Mutating an antibody against a DUF1330 protein

The target is a DUF1330 domain-containing protein from Alphaproteobacteria: MAAYIIAQIDVTDLEGYKKYASQTVAIAESFGGKCLVKAGASEQIEGAGPDRHVVIEMPDVATAKAFYNSDVYRAILPIALKNSNRDLVIVEGV

Our starting antibody Fv, numbered sequentially along each chain, is: VH: QVQLVQSGAEVKKPGASVKVSCKGSGYNFNKNNLHWVRQAPGQRLEWIGEIKPKYGVTKYNQKFKGRVTLTVDISASTAYMELSSLRSEDTAVYYCARFGGRGRYSRNLDIWGQGTLVTVSS VL: DVVMTQSPLSLPVTPGEPASISCRSSQSLKDDNGVQRLNWYLQKPGQSPQLLIYGASRRFSGVPDRFSGSGSGTDFTLKISRVEAEDVGVYYCMQRVNSPYTFGQGTKVEIK

This is the structural model for those sequences.
Amino acid sequence: MAAYIIAQIDVTDLEGYKKYASQTVAIAESFGGKCLVKAGASEQIEGAGPDRHVVIEMPDVATAKAFYNSDVYRAILPIALKNSNRDLVIVEGV
Amino acid sequence: QVQLVQSGAEVKKPGASVKVSCKGSGYNFNKNNLHWVRQAPGQRLEWIGEIKPKYGVTKYNQKFKGRVTLTVDISASTAYMELSSLRSEDTAVYYCARFGGRGRYSRNLDIWGQGTLVTVSS
Amino acid sequence: DVVMTQSPLSLPVTPGEPASISCRSSQSLKDDNGVQRLNWYLQKPGQSPQLLIYGASRRFSGVPDRFSGSGSGTDFTLKISRVEAEDVGVYYCMQRVNSPYTFGQGTKVEIK
């Protein structure tokens, strides 16, 4: 079953955040991931939420977790935490 | 009702330190960042830094590098700004402000404390 | 740091007349989502700043519709369609695209 990493992000320092964001797709691809959405234009239809969205398709939940917990990703994660407010979930696909 | 209440005015000598408190109520203190901004007499507003209470993660304006420390006491819903090695140029009103709101455009410094006058004189 | 420049710095107005305040930034305030990270604040005499406009053009809750914001990239404008006595104070633009967040010099609006 494919899995999806879904992030909703409020970037608080864009130049700082880019140092993280410039690396994420390559790392996700090294785990077999595919970036489907990265900061695409969006329209808020109902409710309220952050304006930046990321969706990464992963081969499965186990691989999505391995990516998030990997040394290479954990090395850049502090840059994201310092320069944004974000919610990130791993969701199993159909 | 969302509210930020700051500690009272302080008079300090050059070289001293000051610690200003900011107590939040009416919202989830742990889920909203808190920023500090100052205004010297007749001057523009100047951003000092921010703290993310959940992780204690801070970011400082480099102008204050090494002299400012931001902390929180989550159980008391209170943030603190400590400024050391005070100079006469640090005389200003110091504000805390919530970085809050929801939605695409609404996350901003939306609720401000009443301000704390810090006077530095010999 | 992003430099924010306001004009005019002093704006005496007659009640009922329009007012316009300009803000220019040293670099684009558009993030890579296309969102304009430009806010307007009013500081009334003896008070803390209050948020008027965010995202360059969105009114904050409770702000009268006589206030409007416009602009994109590096050039922004705050307009008051009909100035009222309660609108006196200092207006600041602020960018929140990059740290440190920076403010304009302020525009003092006063009744003449």

All structures and binding effects here are computed predictions, untested by experiment.

1. We begin with heavy N33V, heavy R107I and light N98H, and the predicted effect is negative. Originally, heavy N33 hydrogen-bonds to target N85, heavy R107 rests against target D10, and light N98 bonds to the backbone of target L14 and E15. Those polar contacts may matter, but this candidate cannot be placed reliably, so the starting antibody remains our working design.

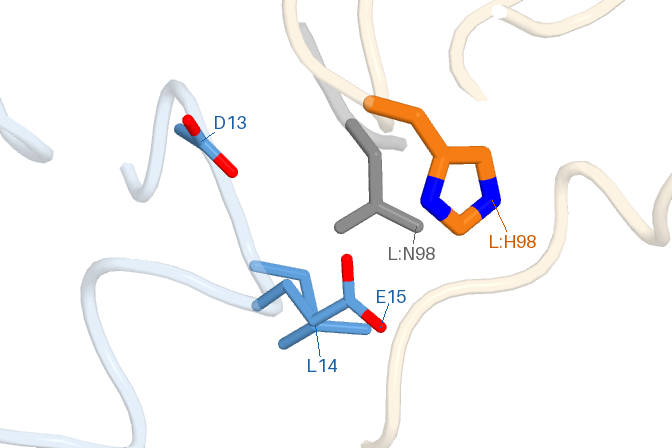
Light N98H beside target D13, L14 and E15, with the old side chain gray, the new one orange and the target blue. Throughout, dashed lines are the polar contacts of just the one model drawn; the text goes by what most predictions agree on, which may be fewer bonds.

2. Heavy E50N, light R37V and light R96Y also have a negative predicted effect. Heavy E50 only grazes the target, but both arginines form salt bridges to target D10, and light R37 to target D51 too. Of the replacements, only the tyrosine holds a contact, against target T12. Removing positive charge beside these acids is the likely cost.

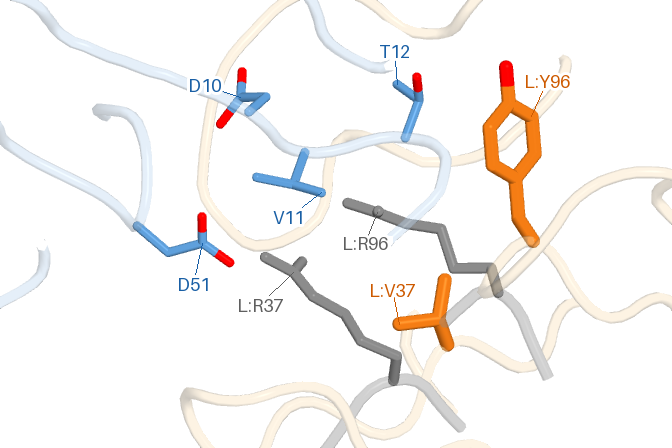
Light R96Y and R37V with target D10, V11, T12 and D51.

3. With heavy V57I, heavy G103S and light S99T, the predicted effect is positive. The larger isoleucine reaches target L81 as well as K82, while heavy S103 merely brushes target A48. Light T99 keeps the serine's contact with target D13 and adds hydrogen bonds to it. Either the packing or the bonding could help, and all three mutations enter the working design.

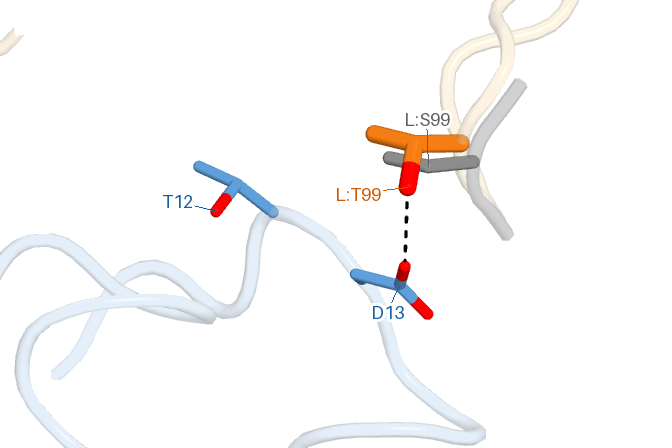
Light S99T beside target T12 and D13.

4. Next come heavy K52A, heavy K59Y and light T99N, whose predicted effect is strongly negative. In the working design, the two lysines hydrogen-bond along target L81 to N85, and both heavy K59 and light T99 engage target D13, the lysine through a salt bridge. The candidate has no trustworthy placement, plausibly because so much of that network is disturbed at once.

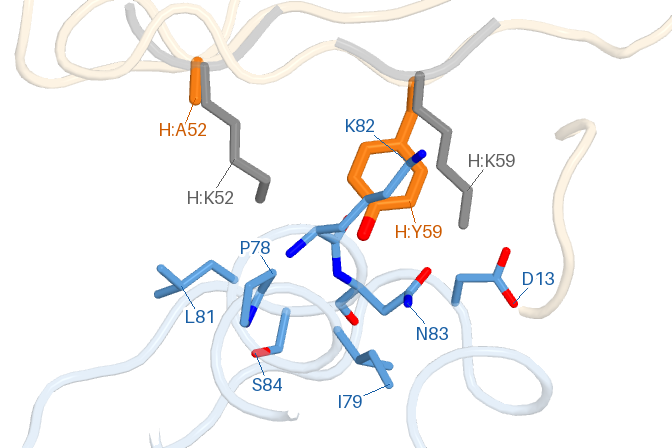
Heavy K59Y and K52A, laid onto the earlier design's pose, near target D13, L81, K82, N83 and S84.

5. Heavy Y105F, heavy R107S and light R96K come out neutral in prediction, so we leave them behind. Without its hydroxyl, heavy 105 loses hydrogen bonds to target Q8 and D87 but still lies against target G49 and P50. Heavy 107 stays marginal. Light K96 gives up the salt bridge to target D10, suggesting that this bridge is dispensable when the positive charge remains.

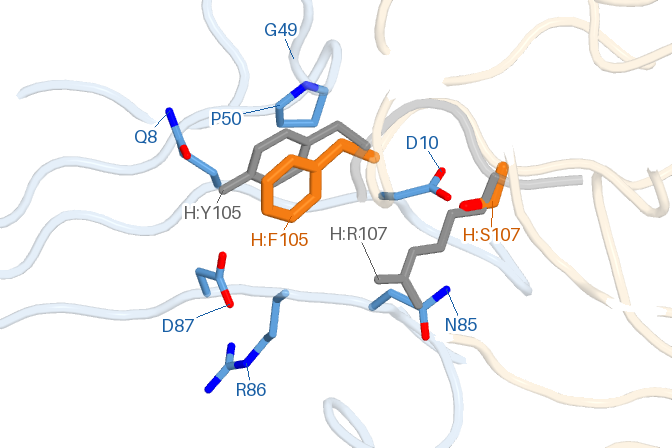
Heavy Y105F and R107S among target Q8, D10, G49, P50 and D87.

6. For heavy Y105L, light T99N and light Y101N, the predicted effect is strongly negative. The original residues hydrogen-bond, respectively, to target Q8 and D87, to target D13, and to the backbone of target T12. No dependable complex emerges to show the new contacts. Light T99N also appears in candidate 4, making it a suspect, though neither candidate isolates it.

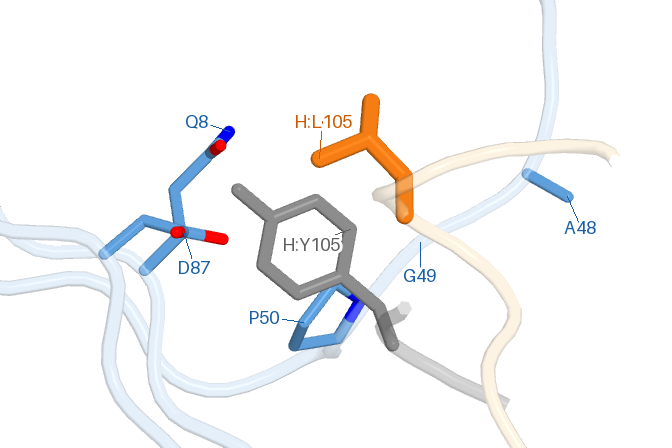
Heavy Y105L with target Q8, A48, G49, P50 and D87.

7. Light D31Y, R37E and R96S give a strongly negative predicted effect. Light 31 makes little contact before or after, but both arginines' salt bridges disappear, and light E37 puts a negative charge near target D10. The antibody shifts, and heavy K59 loses target K82 and N83. Repulsion probably contributes, despite a new bridge from heavy R107 to target D10.

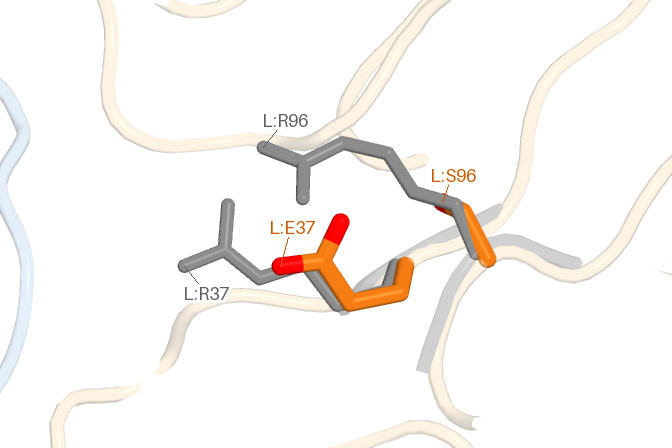
Light R37E and R96S, with the old binder laid onto the new pose and no target residue close enough to draw.

8. Now take heavy R104F with light D32K: the predicted effect is strongly negative. The first mutation removes a salt-bridge partner for target D87, and the second reverses the charge that pairs with target R52. Poorer charge matching is a reasonable guess, but the modeled arrangement is too uncertain to confirm it.

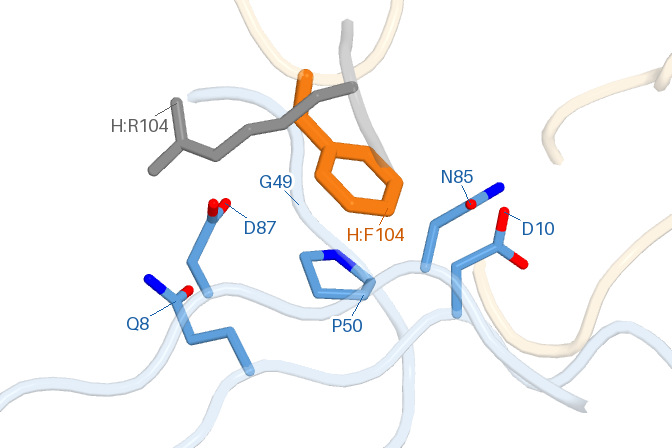
Heavy R104F near target Q8, D10, N85 and D87.

9. The predicted effect of light R37F and R96H is negative. Salt bridges to target D10 and D51 give way to glancing contacts with target V11 and T12, and heavy K52 loses its bonds to target S84 and N85. Alongside candidates 2 and 7, this suggests that the acidic patch prefers positive partners.

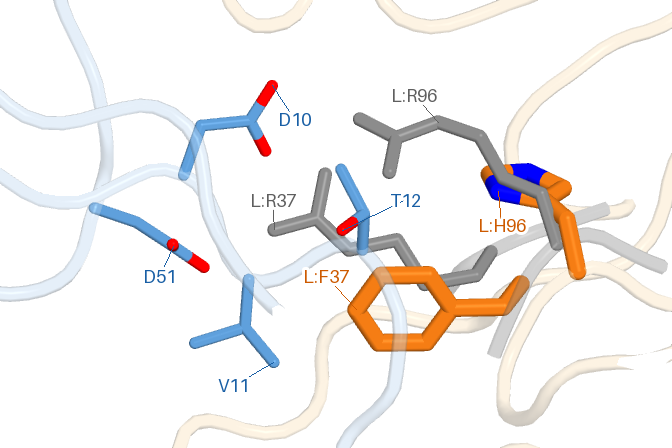
Light R96H and R37F with target D10, V11, T12 and D51.

10. Heavy F99Y, heavy R107H and light V97L have a positive predicted effect and join the working design. Heavy Y99 keeps the ring's contact with target T12 and adds a hydrogen bond to target D10. Heavy H107 also bonds to that acid, which the arginine only skims. Light 97 holds target L14 as before, so the new bonds are the likelier explanation, although light D32 also gains a bridge to target K18.

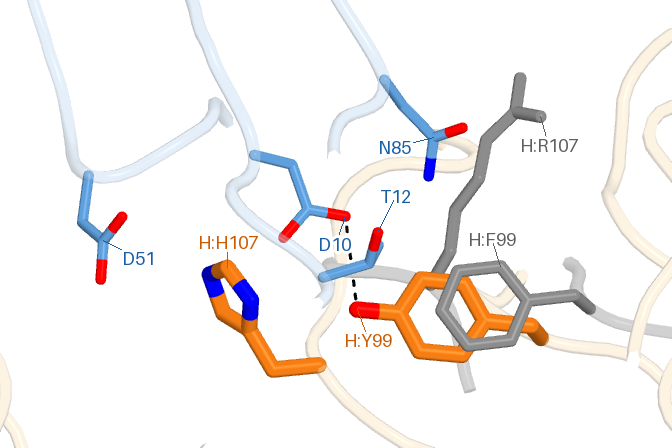
Heavy F99Y and R107H with target D10, T12, D51 and N85.

11. When we combine heavy K59E, light L97F and light T99Q, the predicted effect is strongly negative. Heavy E59 gains a salt bridge to target K82 but loses the bridge to target D13 and the bond to target N83. Light Q99 also drops a hydrogen bond to target D13, while light F97 preserves its contacts. A weakened hold on that aspartate seems the best explanation.

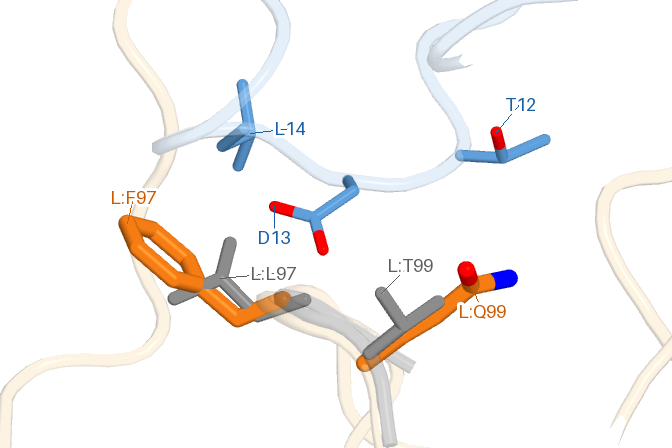
Light L97F and T99Q beside target T12, D13 and L14.

12. Heavy S103N and light L97S leave the prediction essentially unchanged and are not kept. Heavy N103 settles more fully against target A48. Light S97, like the leucine, touches target L14 and bonds to it backbone to backbone, which may explain why a much smaller side chain is tolerated.

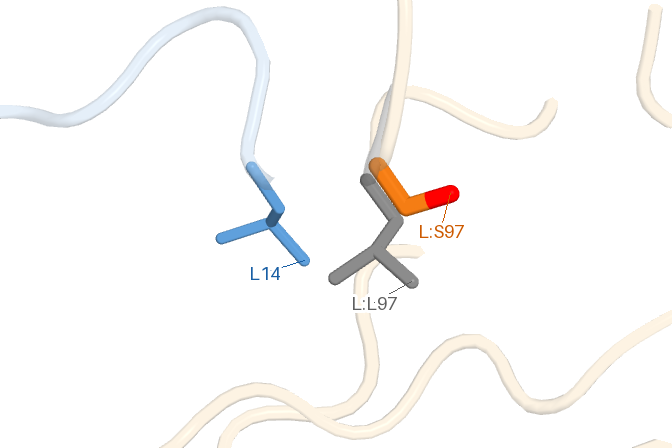
Light L97S next to target L14.

13. For heavy Y105D and light Y101W, the predicted effect is neutral, and the working design stands. Heavy 105 loses all its steady contacts, including bonds to target D87, whose salt bridge passes from heavy R104 to heavy R102. Light W101 keeps the bond to target T12's backbone and adds packing there. Either the gains compensate, or heavy Y105 matters less than its contacts suggest.

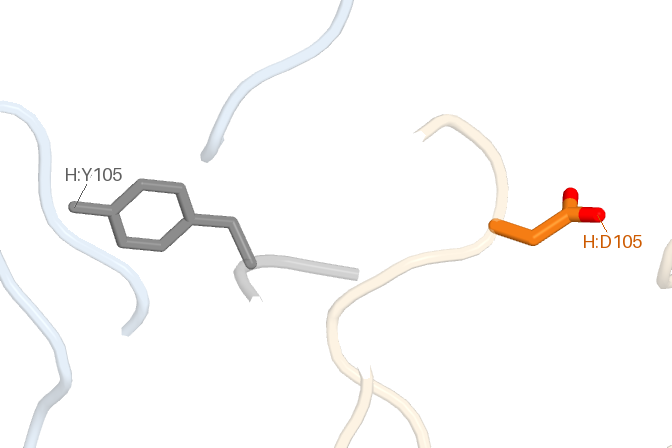
Heavy Y105D, with the old binder laid onto the new pose and no target residue within drawing range.

14. Light N33I and V35K produce a positive predicted effect, and we carry both forward. Light 33 trades hydrogen bonds to the backbone of target A39 and D51 for packing against those residues and target R52. Light K35 lies against target D51, which the valine hardly reaches. Closer fit and complementary charge may both help, though the lysine shows no salt bridge.

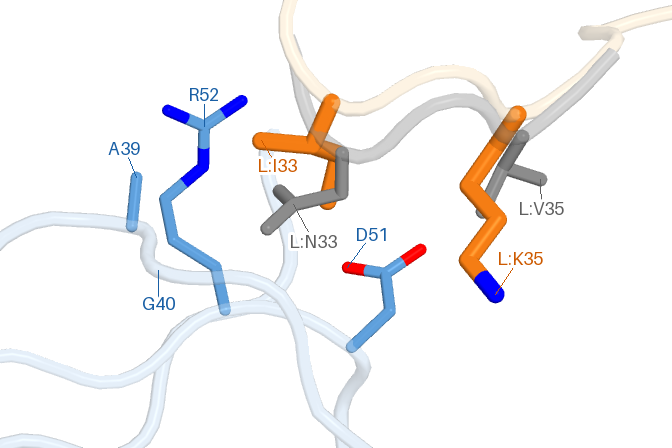
Light N33I and V35K with target A39, G40, D51 and R52.

15. Heavy G100P, Y105P and H107R are neutral in predicted effect and are not adopted. Heavy 100 gains only a faint contact with target N85. Heavy 105 exchanges its contacts, including bonds to target D87, for packing against target A48, and heavy R107 touches target D10 without the histidine's hydrogen bond. Heavy R104 also loses its salt bridge. The contacts don't explain why this costs so little.

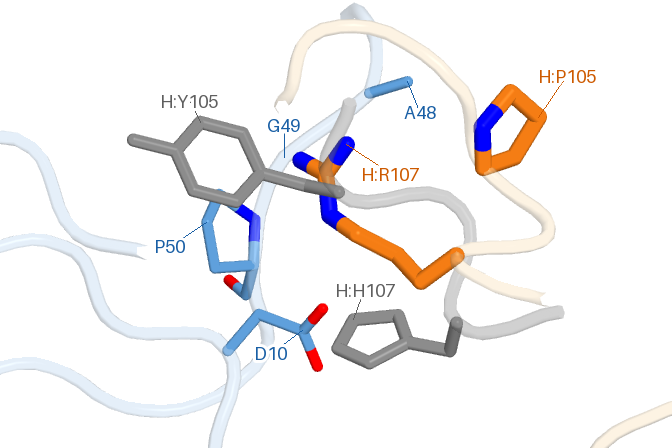
Heavy Y105P and H107R near target D10, A48, G49 and P50, with the old binder laid onto the new pose.

The best design overall is candidate 14, carrying heavy V57I, F99Y, G103S and R107H with light N33I, V35K, V97L and S99T. Its interface is confidently modeled, and the predicted effect relative to the start is strongly positive.

Here is its sequence: VH: QVQLVQSGAEVKKPGASVKVSCKGSGYNFNKNNLHWVRQAPGQRLEWIGEIKPKYGITKYNQKFKGRVTLTVDISASTAYMELSSLRSEDTAVYYCARYGGRSRYSHNLDIWGQGTLVTVSS VL: DVVMTQSPLSLPVTPGEPASISCRSSQSLKDDIGKQRLNWYLQKPGQSPQLLIYGASRRFSGVPDRFSGSGSGTDFTLKISRVEAEDVGVYYCMQRLNTPYTFGQGTKVEIK

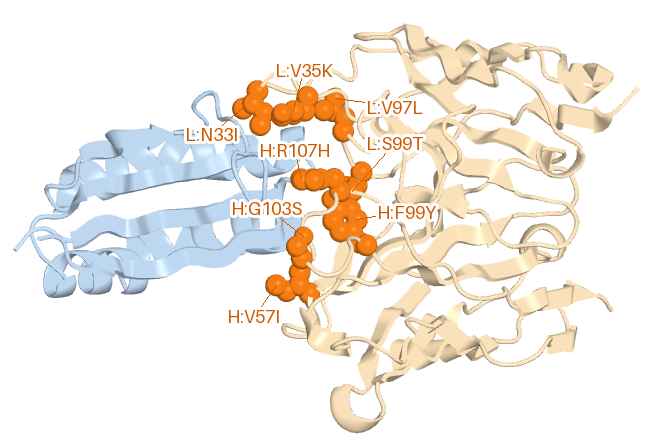
The final complex, with the target pale blue, the binder pale orange and side chains that differ from the start as orange spheres.

So what does this target want? Because the mutations come in groups, each position's role is an inference. Around target D10 and D51, the predictions favor hydrogen-bond donors and positive charge: tyrosine at heavy 99, possibly histidine at heavy 107, and basic residues at light 35, 37 and 96. Exact pairing may matter less than charge, since light R37 ends up bonded to target V11's backbone without its salt bridges.

At target D13, they favor lysine at heavy 59 and threonine at light 99. Heavy N33 and K52 supply hydrogen bonds to target N85, light N98 bonds to the backbone of target L14 and E15, and acidic light D32 pairs with target R52. Isoleucines at heavy 57 and light 33 add packing, while heavy 105 and light 97 appear to accept varied side chains.

The predictions argue against stripping the positive charge from light 37 and 96 together, reversing the charge at heavy 59 or light 32, and putting asparagine or glutamine at light 99. They favor keeping the charges matched, then adding packing and hydrogen bonds around them.